Scientist: How does a nanobody grip a site that combines exposed backbone, small nonpolar patches and a charged lysine? The target is a thioredoxin-like fold domain-containing protein from Desulfofundulus.

Target sequence: MGKRVNILIFGTTPPCQKCLQAEKEARQAAARFPPGEVAVEKQDALSETGQKYGIVITPAVVMNGRVVSAGRLLKEPELVELIRKEMGD

Starting nanobody, numbered sequentially: QVQLVETGGGLVQAGGSLRLSCATSGFTLSEYDTGWYRQAPGKERELVASIDSDGDLYYADSVKGRFTISRDNAKNTISLEMNSLKPDDTAVYYCNIQGNLLLGVDNWGQGTQVTVSS

A model of the two together, with the target as the first chain:
Amino acid sequence: MGKRVNILIFGTTPPCQKCLQAEKEARQAAARFPPGEVAVEKQDALSETGQKYGIVITPAVVMNGRVVSAGRLLKEPELVELIRKEMGD
Amino acid sequence: QVQLVETGGGLVQAGGSLRLSCATSGFTLSEYDTGWYRQAPGKERELVASIDSDGDLYYADSVKGRFTISRDNAKNTISLEMNSLKPDDTAVYYCNIQGNLLLGVDNWGQGTQVTVSS
Repeated sequence: MGKRVNILIFGTTPPCQKCLQAEKEARQAAARFPPGEVAVEKQDALSETGQKYGIVITPAVVMNGRVVSAGRLLKEPELVELIRKEMGD
Repeated sequence: QVQLVETGGGLVQAGGSLRLSCATSGFTLSEYDTGWYRQAPGKERELVASIDSDGDLYYADSVKGRFTISRDNAKNTISLEMNSLKPDDTAVYYCNIQGNLLLGVDNWGQGTQVTVSS
């Protein structure tokens, strides 16, 4: 009965190194869950969506509309834990 | 005010070497992630190499083993040593702060042209 998790990874254009790694880590974390339960989307921090969340430091991670990290690289194990908490585990 | 100024570009034969320099001011270099980018005609600006505040290094696959980034915090300078240059390395090279939109937005300098002839 866990809810779906939507992950937005905010980075710059051109990307910062940690922004590239953050996307990789998030996609690796999402892959540990059944298809359709976790989605990962890359967003530009200067986009309308990035401004909505007040993103001024990248990488930034927004999970189901909640900023869970800004300016820190979240690795796959920590992301898996955050996803499980968001699902209600 | 934040400023980053690139120098050291030029025309070089394939297989040659160049050393680029980035003079920084208006921020404490040791506290921020920084990197070198390049933009070839008709292409988007791409990340080449970076050094984070902890000193960890990153290189794009296309330059790994040939380019070396370094930082001198006392001199507020970031350098890119480029060896074994190829025509595909021809671009304008830029340095900038990574990951901080308050400091890094619109701080792109003029860049320094690197042209590698065959």

Colleague: The structures and binding effects here are computed, not measured, and may be mistaken. Initially, the binder's CDR3 loop pairs its backbone with target Val56 and Thr58. Framework residues Tyr37, Arg45 and Trp108 surround target Pro14, while binder Asp33 and Asp52 form salt bridges with target Lys18. Each round is compared with the incumbent, the best design so far.

Scientist: Does S50D, in CDR2, make the binder less sticky?

Colleague: Yes, it is predicted to be less sticky. Ser50 only grazes target Gln17, whereas Asp50 hydrogen bonds to its backbone, and binder Leu47 gains contact with target Cys16. Those gains don't explain the decline; perhaps stripping water from a carboxylate costs more than they repay.

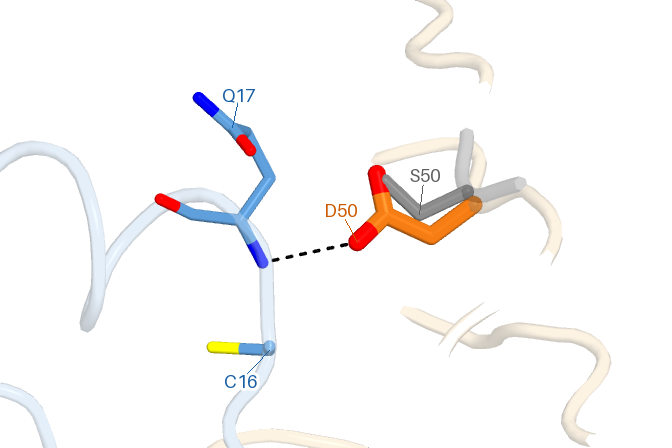
S50D beside target Cys16 and Gln17, with the old side chain gray, the new one orange and target residues blue. The close-ups each come from a single predicted structure, whose polar contacts are dashed; the text goes by what most predictions agree on, which may be fewer bonds.

Scientist: Is the Y58F and G99L variant a stronger binder or a weaker one?

Colleague: A far weaker one, by prediction. Tyr58 in CDR2 rests against target Gln17, and Gly99 in CDR3 makes a backbone hydrogen bond with target Thr58. The variant has no reliable placement. Leucine might crowd that backbone pairing, but the two substitutions aren't separated.

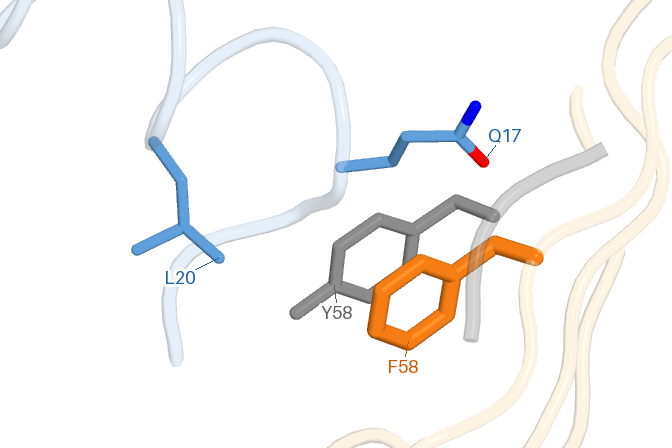
Y58F with target Gln17 and Leu20.

Scientist: What happens to binding with G99L, N100Y and L101A?

Colleague: It is expected to deteriorate sharply. These replace the CDR3 stretch lying along target Val56, Ile57 and Thr58, and no convincing complex emerges. Added bulk at 99 and 100, or lost nonpolar surface at 101, could be responsible.

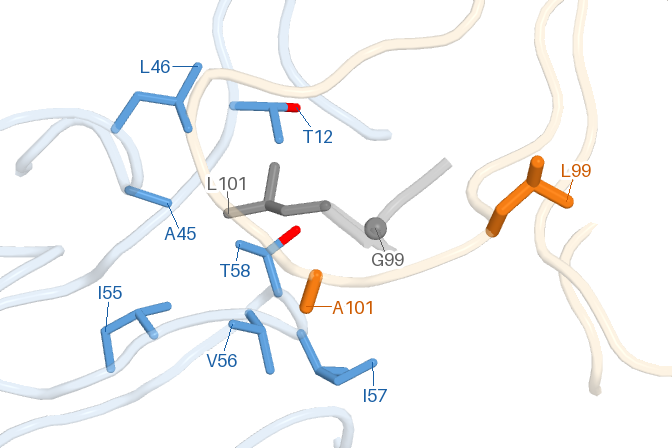
L101A and G99L, laid onto the earlier design's pose, near target Ala45, Val56 and Thr58.

Scientist: Does L101F alone help the binder stick?

Colleague: No, modelled binding gets worse. Phenylalanine keeps leucine's contacts with target Ala45 and Val56, including the backbone bond, and adds Thr12 and Leu46. Meanwhile, contact with target Ile57 passes from binder Asn100 to Leu102. The ring may touch more while fitting less comfortably.

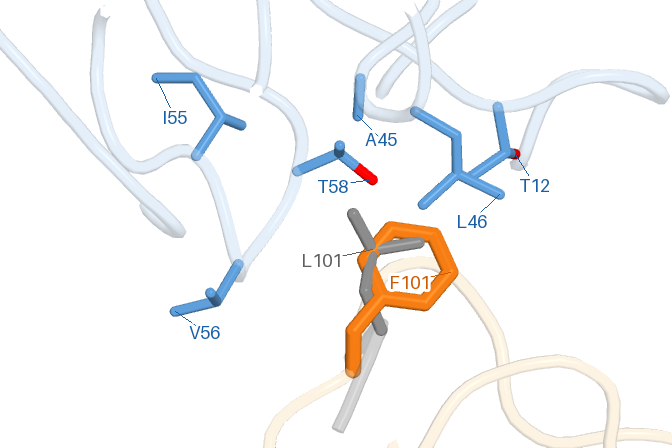
L101F among target Thr12, Ala45, Leu46 and Val56.

Scientist: Do S50Y, G99S and L101Q together reduce stickiness?

Colleague: Yes, greatly, in the prediction, and the binder finds no dependable position. Tyrosine adds bulk near target Gln17, serine adds a side chain beside Thr58, and glutamine brings a polar amide to nonpolar Ala45 and Val56. Any of them could hurt.

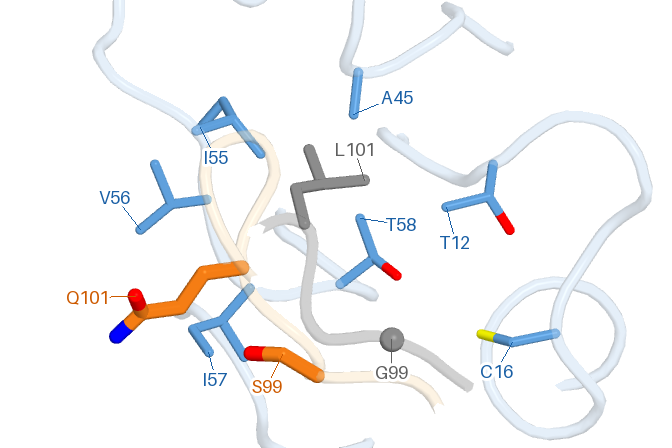
L101Q and G99S, laid onto the earlier design's pose, near target Ala45, Val56 and Thr58.

Scientist: Stronger or weaker with Y58L, G99R and L101I?

Colleague: Much weaker, as computed. The ring against target Gln17 goes, and both CDR3 residues that pair with the target's backbone change. With no trustworthy structure, new contacts can't be read. Every Gly99 replacement so far accompanies a large loss, which makes it suspect, though none comes alone.

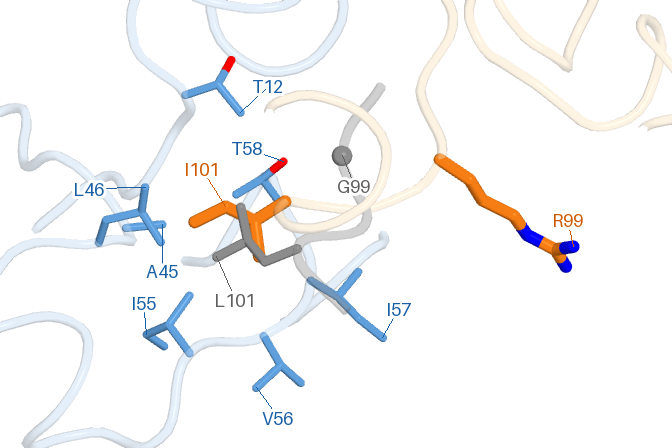
L101I and G99R near target Ala45, Val56 and Thr58.

Scientist: How does binding respond to S50D, D52N and Y58F, all in CDR2?

Colleague: It is predicted to decline. Asp50 again bonds to the backbone of target Gln17, and Phe58 packs there as tyrosine does. Neutral Asn52 gives up the salt bridge and scarcely reaches target Lys18. Since S50D is unfavorable by itself, the lost charge can't simply take the blame. Phe58 still permits a complex, which points further toward G99L in the second round.

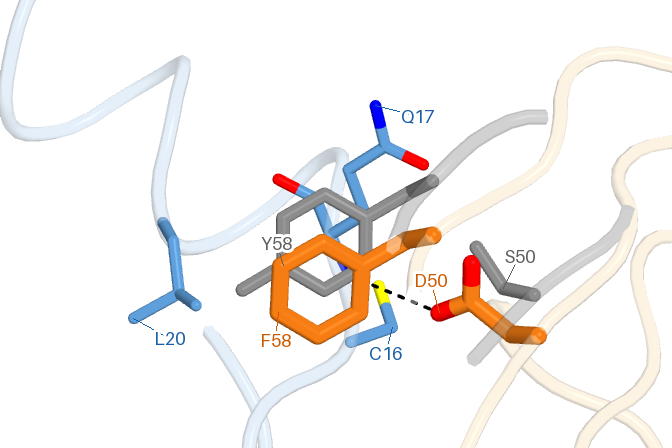
Y58F and S50D near target Cys16, Gln17 and Leu20.

Scientist: Do Y58R and G104F make it stick better?

Colleague: Yes, predicted binding improves, and this becomes the incumbent. Arg58 still lies against target Gln17. In CDR3, Gly104 has no steady contact, whereas Phe104 covers target Thr12, Thr13 and Pro14. Binder Ser50 now packs against Gln17, Gln98 bonds to that residue's backbone, and Gly99 adds a bond to target Thr58. The binder loses Asp52's salt bridge and the packing of Asn100 and Leu102. An aromatic face against proline is a plausible gain, but the credit belongs to the pair.

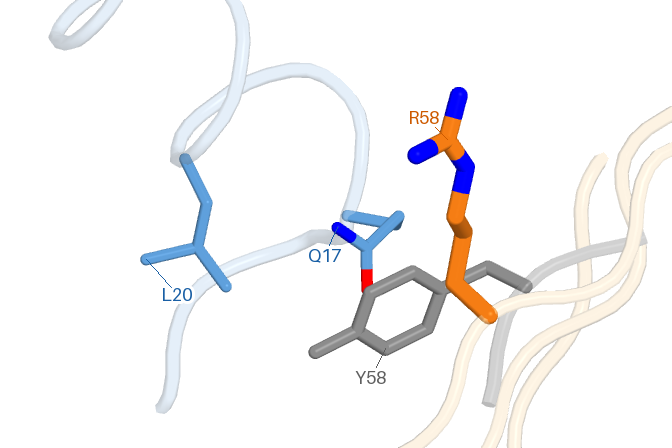
Y58R with target Gln17 and Leu20.

Scientist: Is the new incumbent less sticky with S50Y, Q98S and V105I?

Colleague: Yes, far less, the prediction says. In the incumbent, Ser50 and Gln98 both hydrogen bond with target Gln17, and Val105 in CDR3 touches target Leu46. The variant has no credible binding arrangement. Enlarging one polar partner while shortening the other may spoil the fit around Gln17.

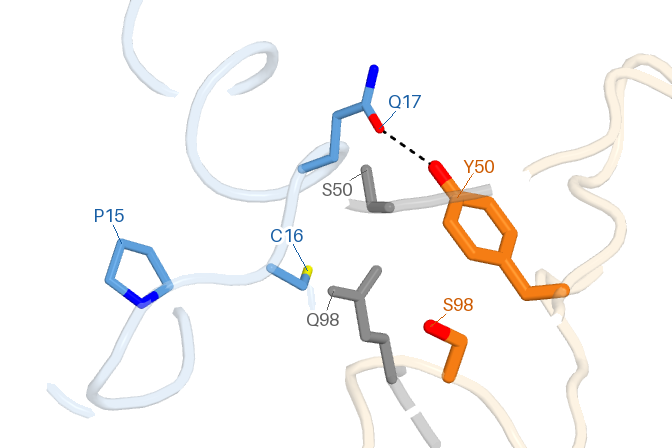
Q98S and S50Y near target Pro15, Cys16 and Gln17.

Scientist: Does D33Q, in CDR1, give a stronger or weaker binder?

Colleague: A much weaker one is predicted, with no settled pose. Asp33 packs against target Lys18 and makes the incumbent's remaining salt bridge to it. Glutamine is longer and neutral, so this single substitution suggests that charge, reach or both matter here.

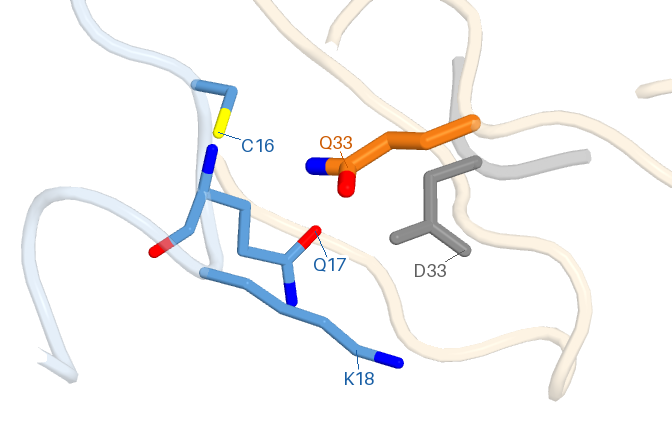
D33Q near target Cys16, Gln17 and Lys18.

Scientist: What does Q98W do to binding?

Colleague: Computed binding falls steeply. Gln98 in CDR3 fits against target Cys16 and bonds to the backbone of Gln17. Tryptophan leaves the complex unresolved, probably because its rigid rings can't reproduce what a slender, flexible amide does there.

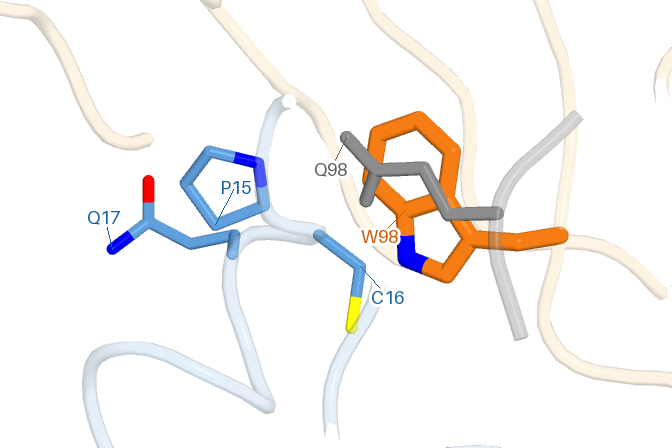
Q98W, laid onto the earlier design's pose, near target Pro15, Cys16 and Gln17.

Scientist: Does L101I, this time alone, improve sticking?

Colleague: Yes, it is predicted to, and it is carried forward. Leucine touches target Ala45, Leu46 and Val56. Isoleucine retains those and the backbone bond, and adds Ile55, Ile57 and Thr58. Binder Asp52 also regains its salt bridge with target Lys18. Branching nearer the backbone may suit both this hollow and an extended loop. The same substitution appears in the sixth round, so a combination can conceal a useful change.

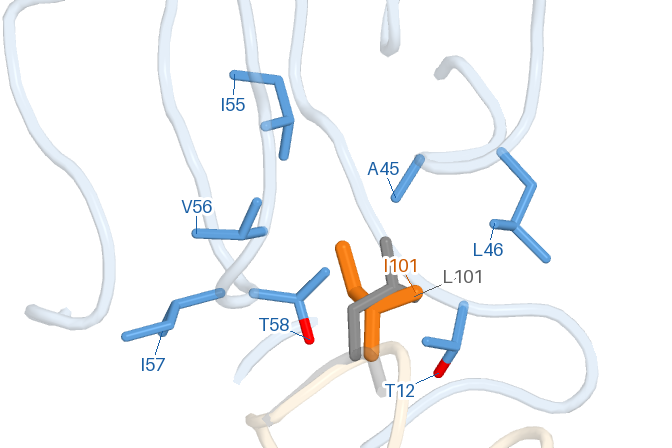
L101I among target Ala45, Leu46 and Ile55 through Thr58.

Scientist: Does F104I cost any stickiness?

Colleague: Yes, a great deal, as modelled. Phe104 spreads over target Thr12, Thr13 and Pro14, while the isoleucine variant has no well-defined position. Being nonpolar seems insufficient here; the broad, flat ring appears to matter.

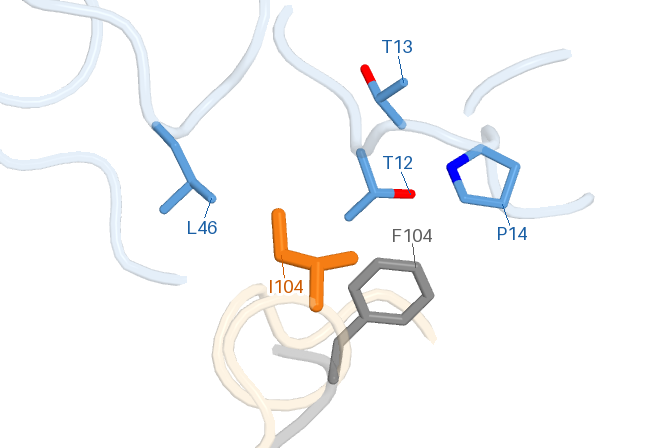
F104I near target Thr12, Thr13, Pro14 and Leu46.

Scientist: Which describes D33E, G99S and I101V, stronger or weaker?

Colleague: Far weaker, by prediction. Glu33 leaves target Lys18 for Cys16 and Gln17, and binder Asp54 takes up a salt bridge instead. Ser99 keeps only the backbone-to-backbone bond with target Thr58, and the smaller Val101 loses target Ile55, Ile57 and Thr58. Despite new bonds to Gln17, framework contacts with target Pro14, Pro15 and Gln17 are lost, suggesting that the whole binder shifts.

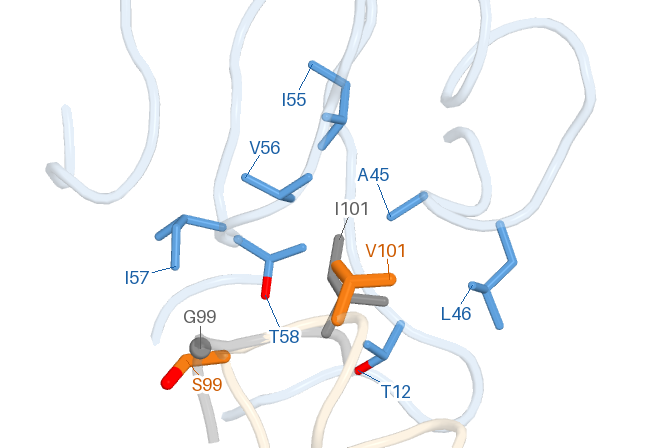
I101V and G99S near target Ala45, Leu46, Val56 and Thr58.

Scientist: What happens with D52T, I101L and D106G?

Colleague: Binding is expected to worsen greatly. Thr52 trades the salt bridge with target Lys18 for packing on Gln17, and Leu101 loses target Leu46 and Ile57. Binder Tyr37 drops its bond to the backbone of target Pro15, and Leu47 leaves Gln17, although Arg58 reaches target Leu20. Position 106 has no steady contact either way, but glycine might loosen CDR3.

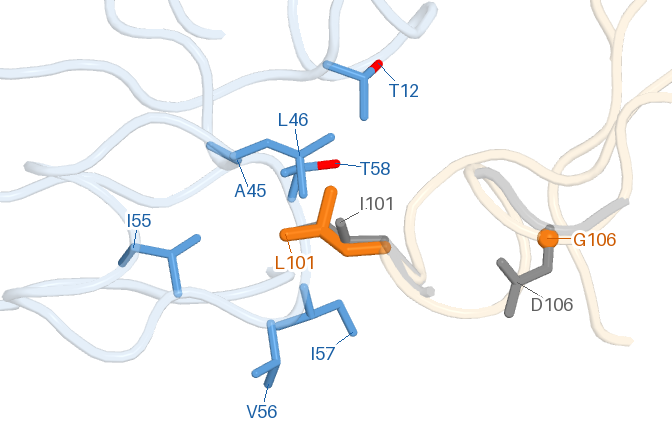
I101L and D106G with target Ala45, Leu46 and Ile55 through Thr58.

Scientist: Does the binder hold on better with D52Q and F104Y?

Colleague: No, predicted binding is worse. Gln52 still touches target Lys18 but cannot form a salt bridge. Tyr104 has no lasting contact, whereas phenylalanine covers target Thr12, Thr13 and Pro14. Its hydroxyl may be hard to accommodate, though the two effects can't be disentangled.

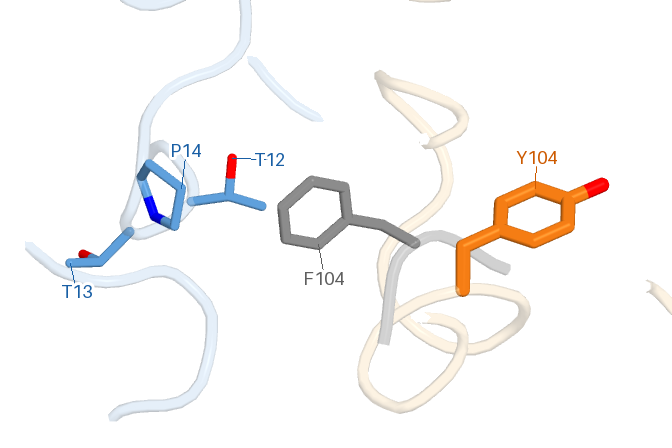
F104Y near target Thr12, Thr13 and Pro14.

Scientist: Do S53D, L57T and V105R make it less sticky?

Colleague: No, it is predicted to become stickier, and all three are kept. In CDR2, Asp53 brushes target Lys18, where serine has no steady contact, and position 57 stays clear of the target. Arg105 packs against target Leu46 as valine does, presumably through its hydrocarbon stem. Yet binder Asp52 loses Lys18, and Ile101 loses target Ile55. The contacts don't account for the improvement.

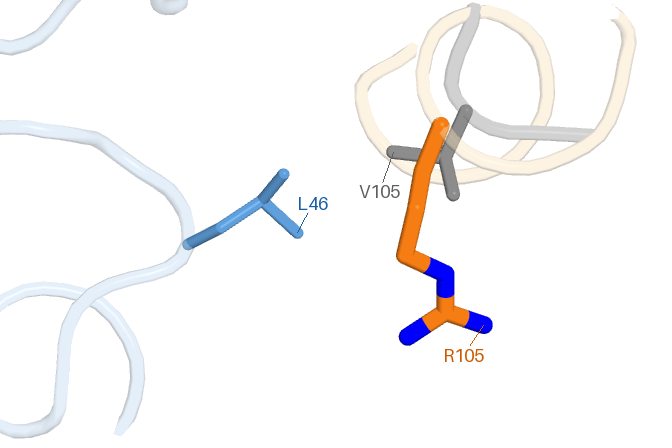
V105R beside target Leu46.

Scientist: Which design is best overall?

Colleague: That last one, predicted to bind far better than the start, with a confidently modelled interface. It carries S53D, L57T, Y58R, L101I, G104F and V105R.

Final sequence: QVQLVETGGGLVQAGGSLRLSCATSGFTLSEYDTGWYRQAPGKERELVASIDDDGDTRYADSVKGRFTISRDNAKNTISLEMNSLKPDDTAVYYCNIQGNILLFRDNWGQGTQVTVSS

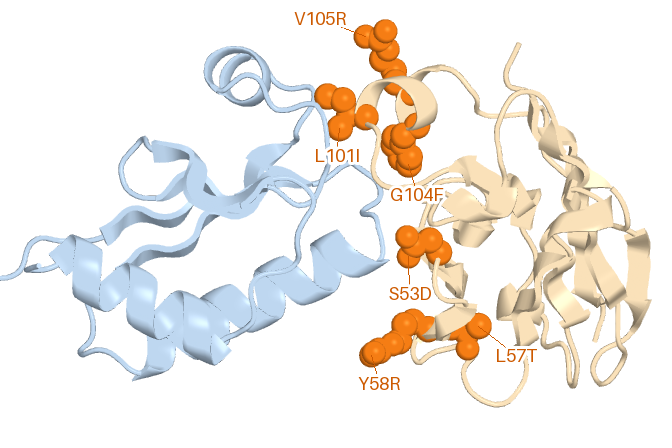
The whole final complex, target pale blue and binder pale orange, with side chains that differ from the start as orange spheres.

Scientist: So what does this target want from a binder?

Colleague: The predictions favor a CDR3 that pairs its backbone with target Val56 and Thr58, using glycine at 99 and isoleucine at 101, whose side chain meets target Ala45 and Leu46. They favor phenylalanine at 104 over target Thr12 through Pro14, with framework Tyr37, Arg45 and Trp108 also around that proline. On the polar side, they favor Asp33 for target Lys18, slender Gln98 by target Cys16 and Gln17, and small, neutral Ser50. Arginines at 58 and 105 are accommodated, though neither is tested alone, and Asp52's salt bridge appears dispensable.

They disfavor glutamine at 33, aspartate at 50, tryptophan at 98, phenylalanine at 101 and isoleucine at 104. Replacing Gly99 also looks risky, although that evidence comes only from combinations.